# Side-chain recognition between a minibinder and a phage head completion protein

The starting design is a 65-residue minibinder that lays two helices against a helical surface of the phage head completion protein (GPL) from Desulfovibrionaceae. No binder described here has been made or assayed; all structures and binding effects are computed.

Target sequence: MSFSAVSKGLSALIVAGDGWWPDLPVADFQQTYRLPQEYADVLLQDHLELAALWAHRQLEEWRQQREAEGCADLASVPKGALRLYRRAVFCHAKALLLAQFATVERREAARNDAKESPETYRQFYAWAQDAIADILGRTRADIELL

Starting binder sequence: DDDDEEEREILQEAIIFFQFLLKILGGDKASEEEFKVIIRILKDKVKEKGVNEEMFEELLAEIAQ

A model of the two together, with the target as the first chain:
Amino acid sequence: MSFSAVSKGLSALIVAGDGWWPDLPVADFQQTYRLPQEYADVLLQDHLELAALWAHRQLEEWRQQREAEGCADLASVPKGALRLYRRAVFCHAKALLLAQFATVERREAARNDAKESPETYRQFYAWAQDAIADILGRTRADIELL
Amino acid sequence: DDDDEEEREILQEAIIFFQFLLKILGGDKASEEEFKVIIRILKDKVKEKGVNEEMFEELLAEIAQ
Repeated sequence: MSFSAVSKGLSALIVAGDGWWPDLPVADFQQTYRLPQEYADVLLQDHLELAALWAHRQLEEWRQQREAEGCADLASVPKGALRLYRRAVFCHAKALLLAQFATVERREAARNDAKESPETYRQFYAWAQDAIADILGRTRADIELL
Repeated sequence: DDDDEEEREILQEAIIFFQFLLKILGGDKASEEEFKVIIRILKDKVKEKGVNEEMFEELLAEIAQ
């Protein structure tokens, strides 16, 4: 396996949770969504943080209901809520990264897009919204309207 | 010259991106914490390209009001 993908890309940074929302390691994001090495650790952390804040806002009332039902943290919520939450945040962060870098680094972004599946940030954005909808038991369109 | 044109292009793209990010987050429904992170992301990117990040940040703060 290419040693360059491991030597520089994996970060020790995390996006801290609050005890109910889990910590999100940047390394997990890097390993799940192959990212160009020129993406700095802090940039990845910032986009994960932004995506997590977005998800928390979408799920604020849902969390209150789960806490009222006695769930001490997200991991205690059944039916794959933790997995869906991580998918929502990572996909949203990937979408934000793709859109931002595609605009600013035109030539390099075009080459990176070819390697990174340059289809659109819209696909990852849609997948993030689908994951939120799955958690809520609703359609993606209902989430955007709310 | 070419440097001025490149700087203007960088600023224009960053502003478009800021507006796009705000739209995705629901515009004025975005939390104060979300705005702070967005501004931090864009400021760092503008700084990396050598553009005056303080002027860019002031512009974004005015638009975000």

The binder's first helix presents F17, F20, L21, I24 and L25 to a largely nonpolar target surface that includes L50, W54, L96, A99, Y121 and Y125. Its second helix rests V37, I38 and I41 along the target stretch from D46 to L50. Salt bridges border this core: binder E9 and E13 pair with target R106, binder E34 with target R57, binder R40 with target D46 and E49, and binder K45 and K49 with target E105.

Each variant is built on, and compared with, the best design so far, called the parent sequence. Swaps always refer to binder residues.

## 1. S31V, E34R and R40K

In the binder's loop, S31 grazes target R57. On the second helix, E34 lies against target L50 and L53 and pairs with R57, while R40 pairs with target D46 and E49.

Predicted binding is greatly reduced, and the variant cannot be placed reliably on the target. E34R is a plausible cause, since it puts a positive charge where an acid faced an arginine, but its effect cannot be separated from the other swaps.

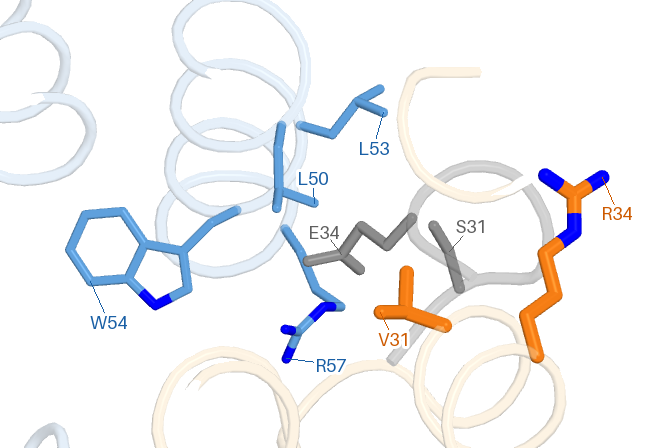
E34R and S31V overlaid on the parent's pose near target L50, L53, W54 and R57, with old side chains gray, new ones orange and target residues blue. Each close-up shows one of several predicted models, with close polar atoms joined by dashes; the text counts only contacts that most of the models share.

## 2. I24L and E33D

Binder I24 touches target Y125, and binder E33 rests on target L53. One swap moves a side-chain branch, and the other shortens an acid.

Predicted binding is improved, and this variant becomes the parent sequence. L24 reaches target L96 and Y121 as well as Y125, while D33 keeps the L53 contact. Leucine branches farther from the backbone than isoleucine and probably fills this aromatic-lined site better, although D33 may also contribute.

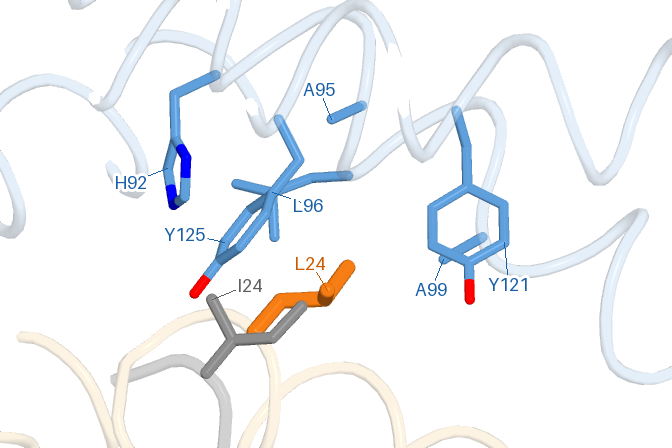
I24L among target H92, L96, Y121 and Y125.

## 3. I16L and L25F

Binder I16 has no lasting contact with the target. L25 sits against target L50 and W54, and its backbone forms a hydrogen bond with target R57.

Computed binding goes down. L16 remains unengaged, while F25 lies against target H92 and Y125 and loses the leucine's contacts, including the hydrogen bond. The ring may be too bulky for the original site, though the swap is not tested alone.

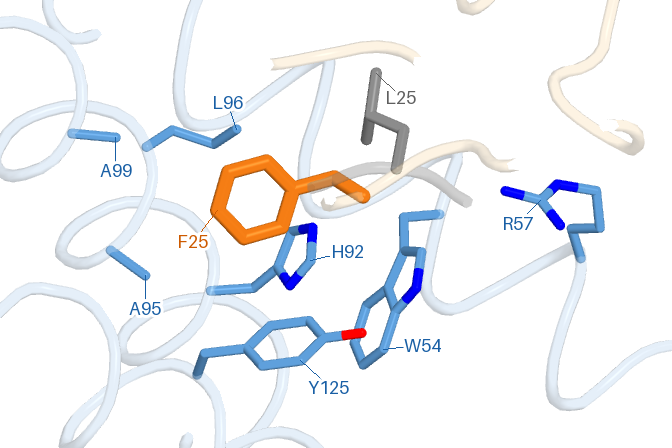
L25F with target W54, R57, H92 and Y125.

## 4. L24F

This swap enlarges binder L24, which nestles among target L96, Y121 and Y125.

The variant is a poorer predicted binder. F24 keeps those neighbours and adds target H92 and A95, so the contacts alone do not explain the loss. A rigid ring may crowd a space that leucine fills comfortably; touching more of the target need not mean fitting it better.

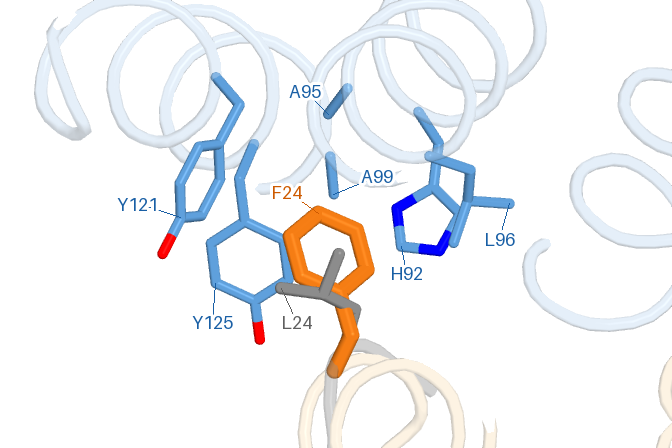
L24F beside target H92, A95, L96, Y121 and Y125.

## 5. L24P and S31W

Proline replaces binder L24 at the site formed by target L96, Y121 and Y125. Tryptophan replaces S31, which only brushes target R57.

The modelled interface deteriorates severely, leaving no dependable binding position. Proline lacks the backbone NH needed for helical hydrogen bonding, so it may distort the first helix as well as vacate the site. The bulky tryptophan could add to the damage.

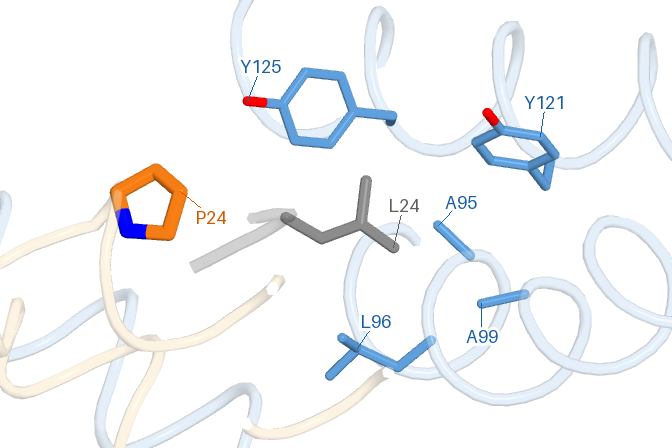
L24P superimposed on the parent's pose near target L96, Y121 and Y125.

## 6. A30R

Binder A30, a small loop residue in marginal contact with target R57, becomes arginine.

Predicted binding is reduced. R30 brings its positive charge close to that of target R57, and repulsion is the likely reason. Because the swap stands alone, it gives direct evidence against arginine at this loop position.

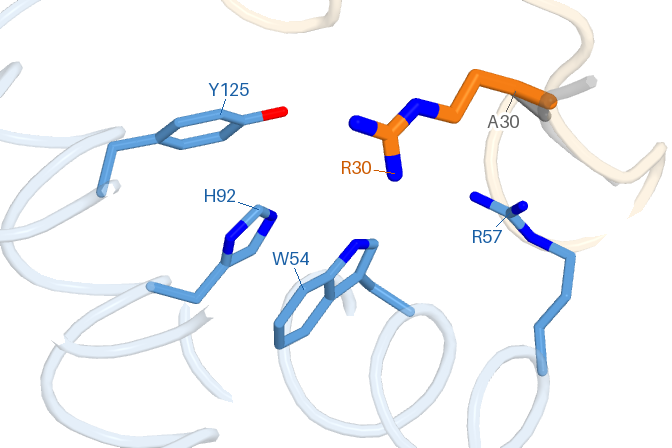
A30R near target W54 and R57.

## 7. F17I

In the current parent sequence, binder F17 leans on target Q100. The swap replaces its ring with a smaller, branched aliphatic group.

Computed binding goes up by a large margin, and F17I is carried forward. I17 keeps the Q100 contact, and two helical turns away, binder L25 gains a contact with target L96. This modest change does not fully explain so large a gain. The smaller side chain may let the whole helix settle more snugly.

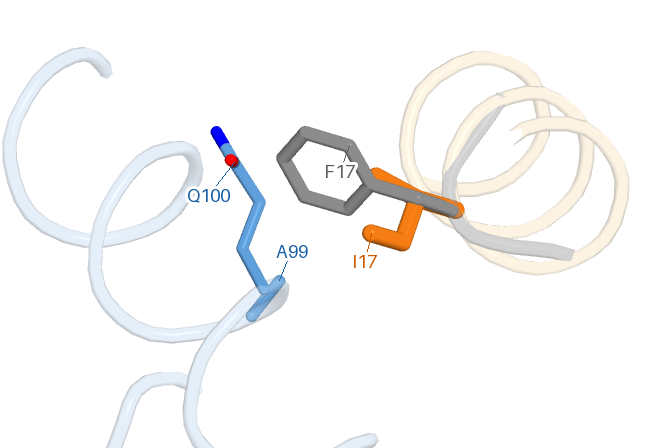
F17I next to target A99 and Q100.

## 8. K49R

Binder K49 pairs with target E105 in the starting design but has no persistent partner in the parent sequence. Arginine preserves its charge.

Predicted binding is essentially unchanged, and the parent sequence is retained. R49 is no more engaged than the lysine, as might be expected for a conservative swap away from the contact surface.

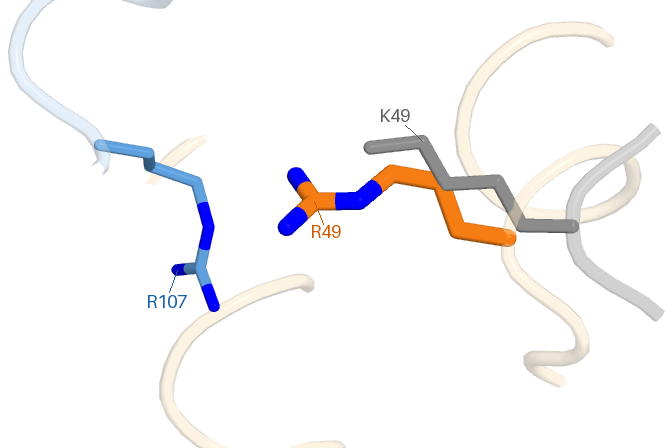
K49R shown with target R107.

## 9. E13Y, L25M and I38A

Binder E13 now only skims target V104. L25 contacts target L50, W54 and L96, with its backbone bonded to R57, and I38 also rests on target L50.

This variant is a much poorer predicted binder. Y13 finds target R107, but M25 retains only L50 and the backbone bond, and A38 scarcely reaches L50. Thinner packing around target L50, W54 and L96 probably outweighs anything gained at the edge, although the shares cannot be assigned.

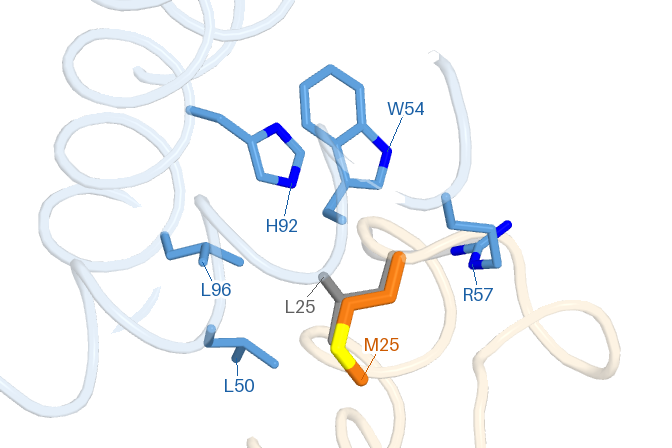
L25M among target L50, W54, R57 and L96.

## 10. A30Q, E34H and I38M

Binder A30 lightly touches target R57, with which binder E34 forms a salt bridge. E34 also lies along target L50 and L53, and I38 shares the L50 contact.

Computed binding goes down sharply, and no trustworthy pose emerges. Histidine cannot supply the negative charge, and methionine changes the shape presented to target L50. As in variant 1, removing E34 accompanies a large loss, though again alongside other swaps.

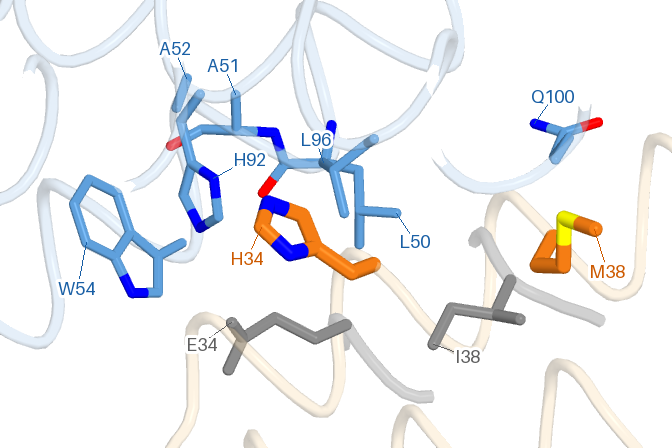
E34H and I38M laid over the parent's pose near target L50, W54 and L96.

## 11. F20Y and L21V

Binder F20 lies against target A99 and Y121, and its neighbour L21 against target L96. The swaps add a hydroxyl to one and shorten the other.

The modelled interface deteriorates. Y20 holds no consistent contact, V21 only grazes target L50 and L96, and binder L25 loses its own contact with L96. The pair appears to loosen the nonpolar face of the first helix.

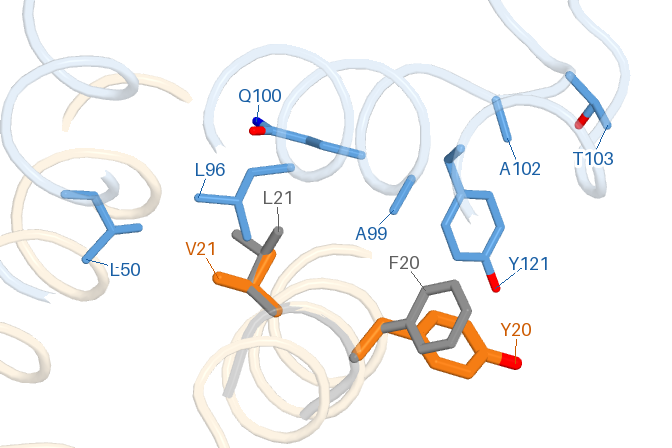
F20Y and L21V with target L50, L96, A99 and Y121.

## 12. E13W and F20Y

Tryptophan replaces binder E13, which has a faint contact with target V104. Tyrosine again replaces F20 beside target A99 and Y121.

Predicted binding is reduced. W13 lies against target R107, while Y20 makes only glancing contact with target A99, T103 and Y121. The ring at position 20 is poorly seated even with L21 intact, suggesting that the hydroxyl is awkward here, but E13W may share responsibility.

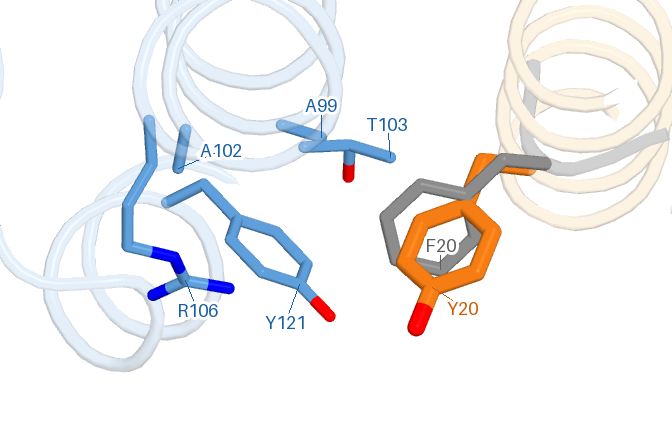
F20Y near target A99, T103 and Y121.

## 13. A30Q, D33V and I41Q

Binder A30 sits at the fringe of target R57, D33 touches target L53, and I41 rests against target D46 and H47.

The result is a far poorer predicted binder, with no reliable placement on the target. Glutamine at position 41 makes a packing residue polar, while valine at 33 removes a charge and is less suited to helices than many nonpolar residues. Either could unsettle the second helix, and A30Q cannot be excluded.

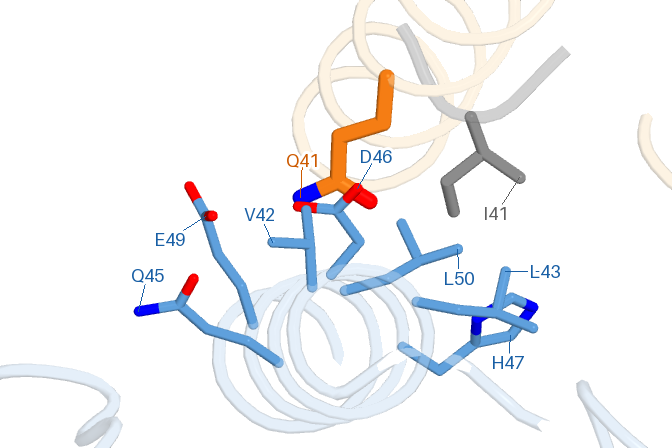
I41Q overlaid on the parent's pose beside target L43, D46, H47 and L50.

## 14. F20Y and L24Y

Both positions become tyrosine. Binder F20 contacts target A99 and Y121, and L24 contacts target L96, Y121 and Y125.

Computed binding goes down. Y20 shifts to target T103 and forms a hydrogen bond with R106. Y24 touches target A99, Y121 and Y125 and gains a backbone hydrogen bond with H92, but loses L96. The new polar contacts apparently fail to repay the altered packing, consistent with the earlier loss from a ring at position 24.

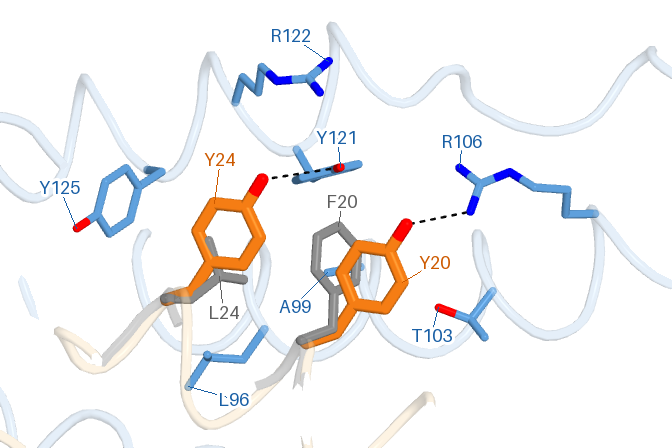
L24Y and F20Y among target A99, T103, R106, Y121 and Y125.

## 15. Q12E, I16E and K45E

All three positions become glutamate. Binder Q12 has no regular target partner, I16 just reaches target T103, and K45 brushes target Q100.

The modelled interface improves, and the variant becomes the parent sequence. E16 rests on target T103 and forms salt bridges with R106 and R107. E12 lightly touches target R107, and E45 grazes target L43 and Q100. Elsewhere, binder E13 settles against target R107, the L24 backbone bonds with target H92, and E34 forms a hydrogen bond with the backbone of target W54. Charge matching at the arginine pair is the likeliest explanation, though E16 is not tested alone.

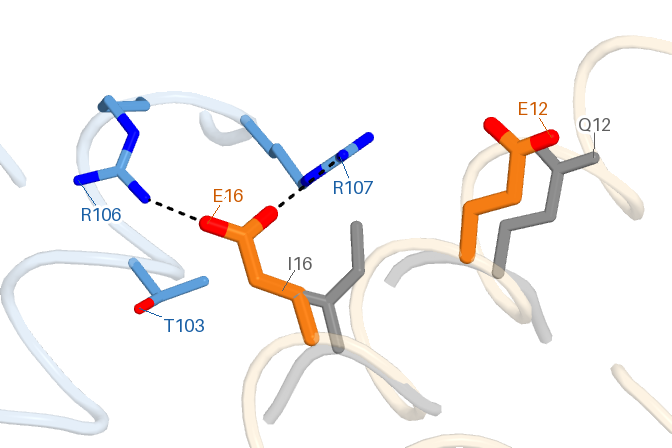
I16E and Q12E facing target T103, R106 and R107.

## 16. L21I and L24D

Binder L21 and L24 both contact target L96. L24 also lies against target Y121 and Y125, with a backbone hydrogen bond to H92.

Predicted binding is strongly reduced. I21 still touches target L96. D24 forms a hydrogen bond with target H92 and keeps Y125 but loses L96 and Y121, and binder E34 loses its bond to the target W54 backbone. The probable cost is placing a short, charged side chain in a nonpolar site, where it sheds water with little compensation.

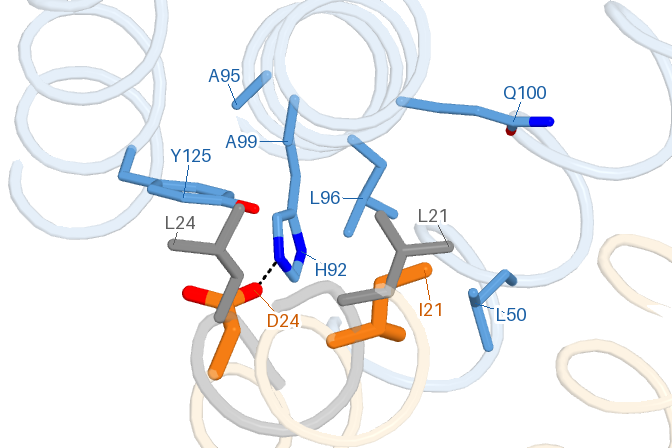
L24D and L21I with target H92, L96, Q100 and Y125.

## 17. A14L, F20I and L21F

Binder A14 makes no sustained target contact. F20 sits against target A99 and Y121, and L21 against target L96.

The variant is a poorer predicted binder. L14 stays unengaged, and F21 touches target L96 and Q100, while I20 loses Y121 and only skims target A99 and T103. Moving the aromatic ring along by one position seems not to replace the packing that F20 provides.

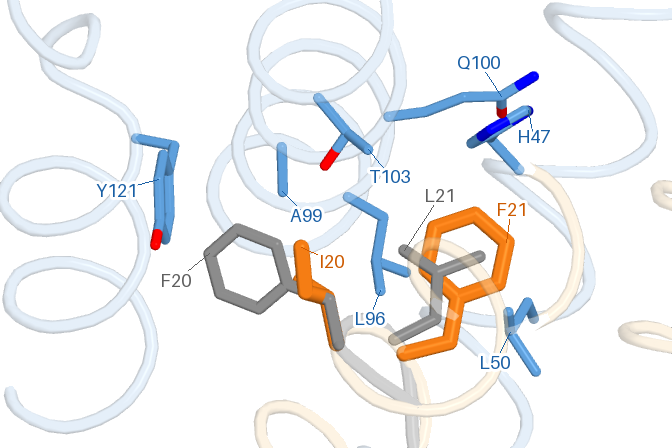
L21F and F20I near target L96, A99, Q100, T103 and Y121.

## What the target asks of a binder

The best design is variant 15, which carries Q12E, I16E, F17I, I24L, E33D and K45E. Its predicted binding is greatly improved over the start, and its interface is modelled with confidence.

Final binder sequence: DDDDEEEREILEEAIEIFQFLLKLLGGDKASEDEFKVIIRILKDEVKEKGVNEEMFEELLAEIAQ

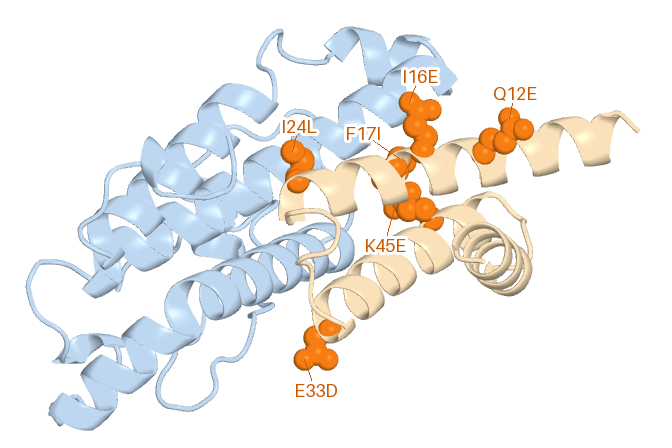
The final complex, with the target pale blue, the binder pale orange and side chains that differ from the start as orange spheres.

The predictions favor a closely fitted nonpolar face on the binder's first helix. Position 17 prefers isoleucine to phenylalanine against target Q100 and T103, and position 24 prefers leucine among target L96, Y121 and Y125. Swaps made in combination also support keeping F20 against target A99 and Y121, L21 against target L96, and L25 against target L50 and W54. On the second helix, nonpolar V37, I38 and I41 cover the target from D46 to L50.

Around this core, the predictions favor complementary charges: binder E16 facing target R106 and R107, binder E34 facing target R57, and binder R40 facing target D46 and E49. They disfavor positive charge near target R57, rings at position 24, and, on evidence from combined swaps, proline or aspartate at 24, tyrosine at 20 and loss of bulk at 21 or 38. Extra contacts appear useful only when the core keeps its fit.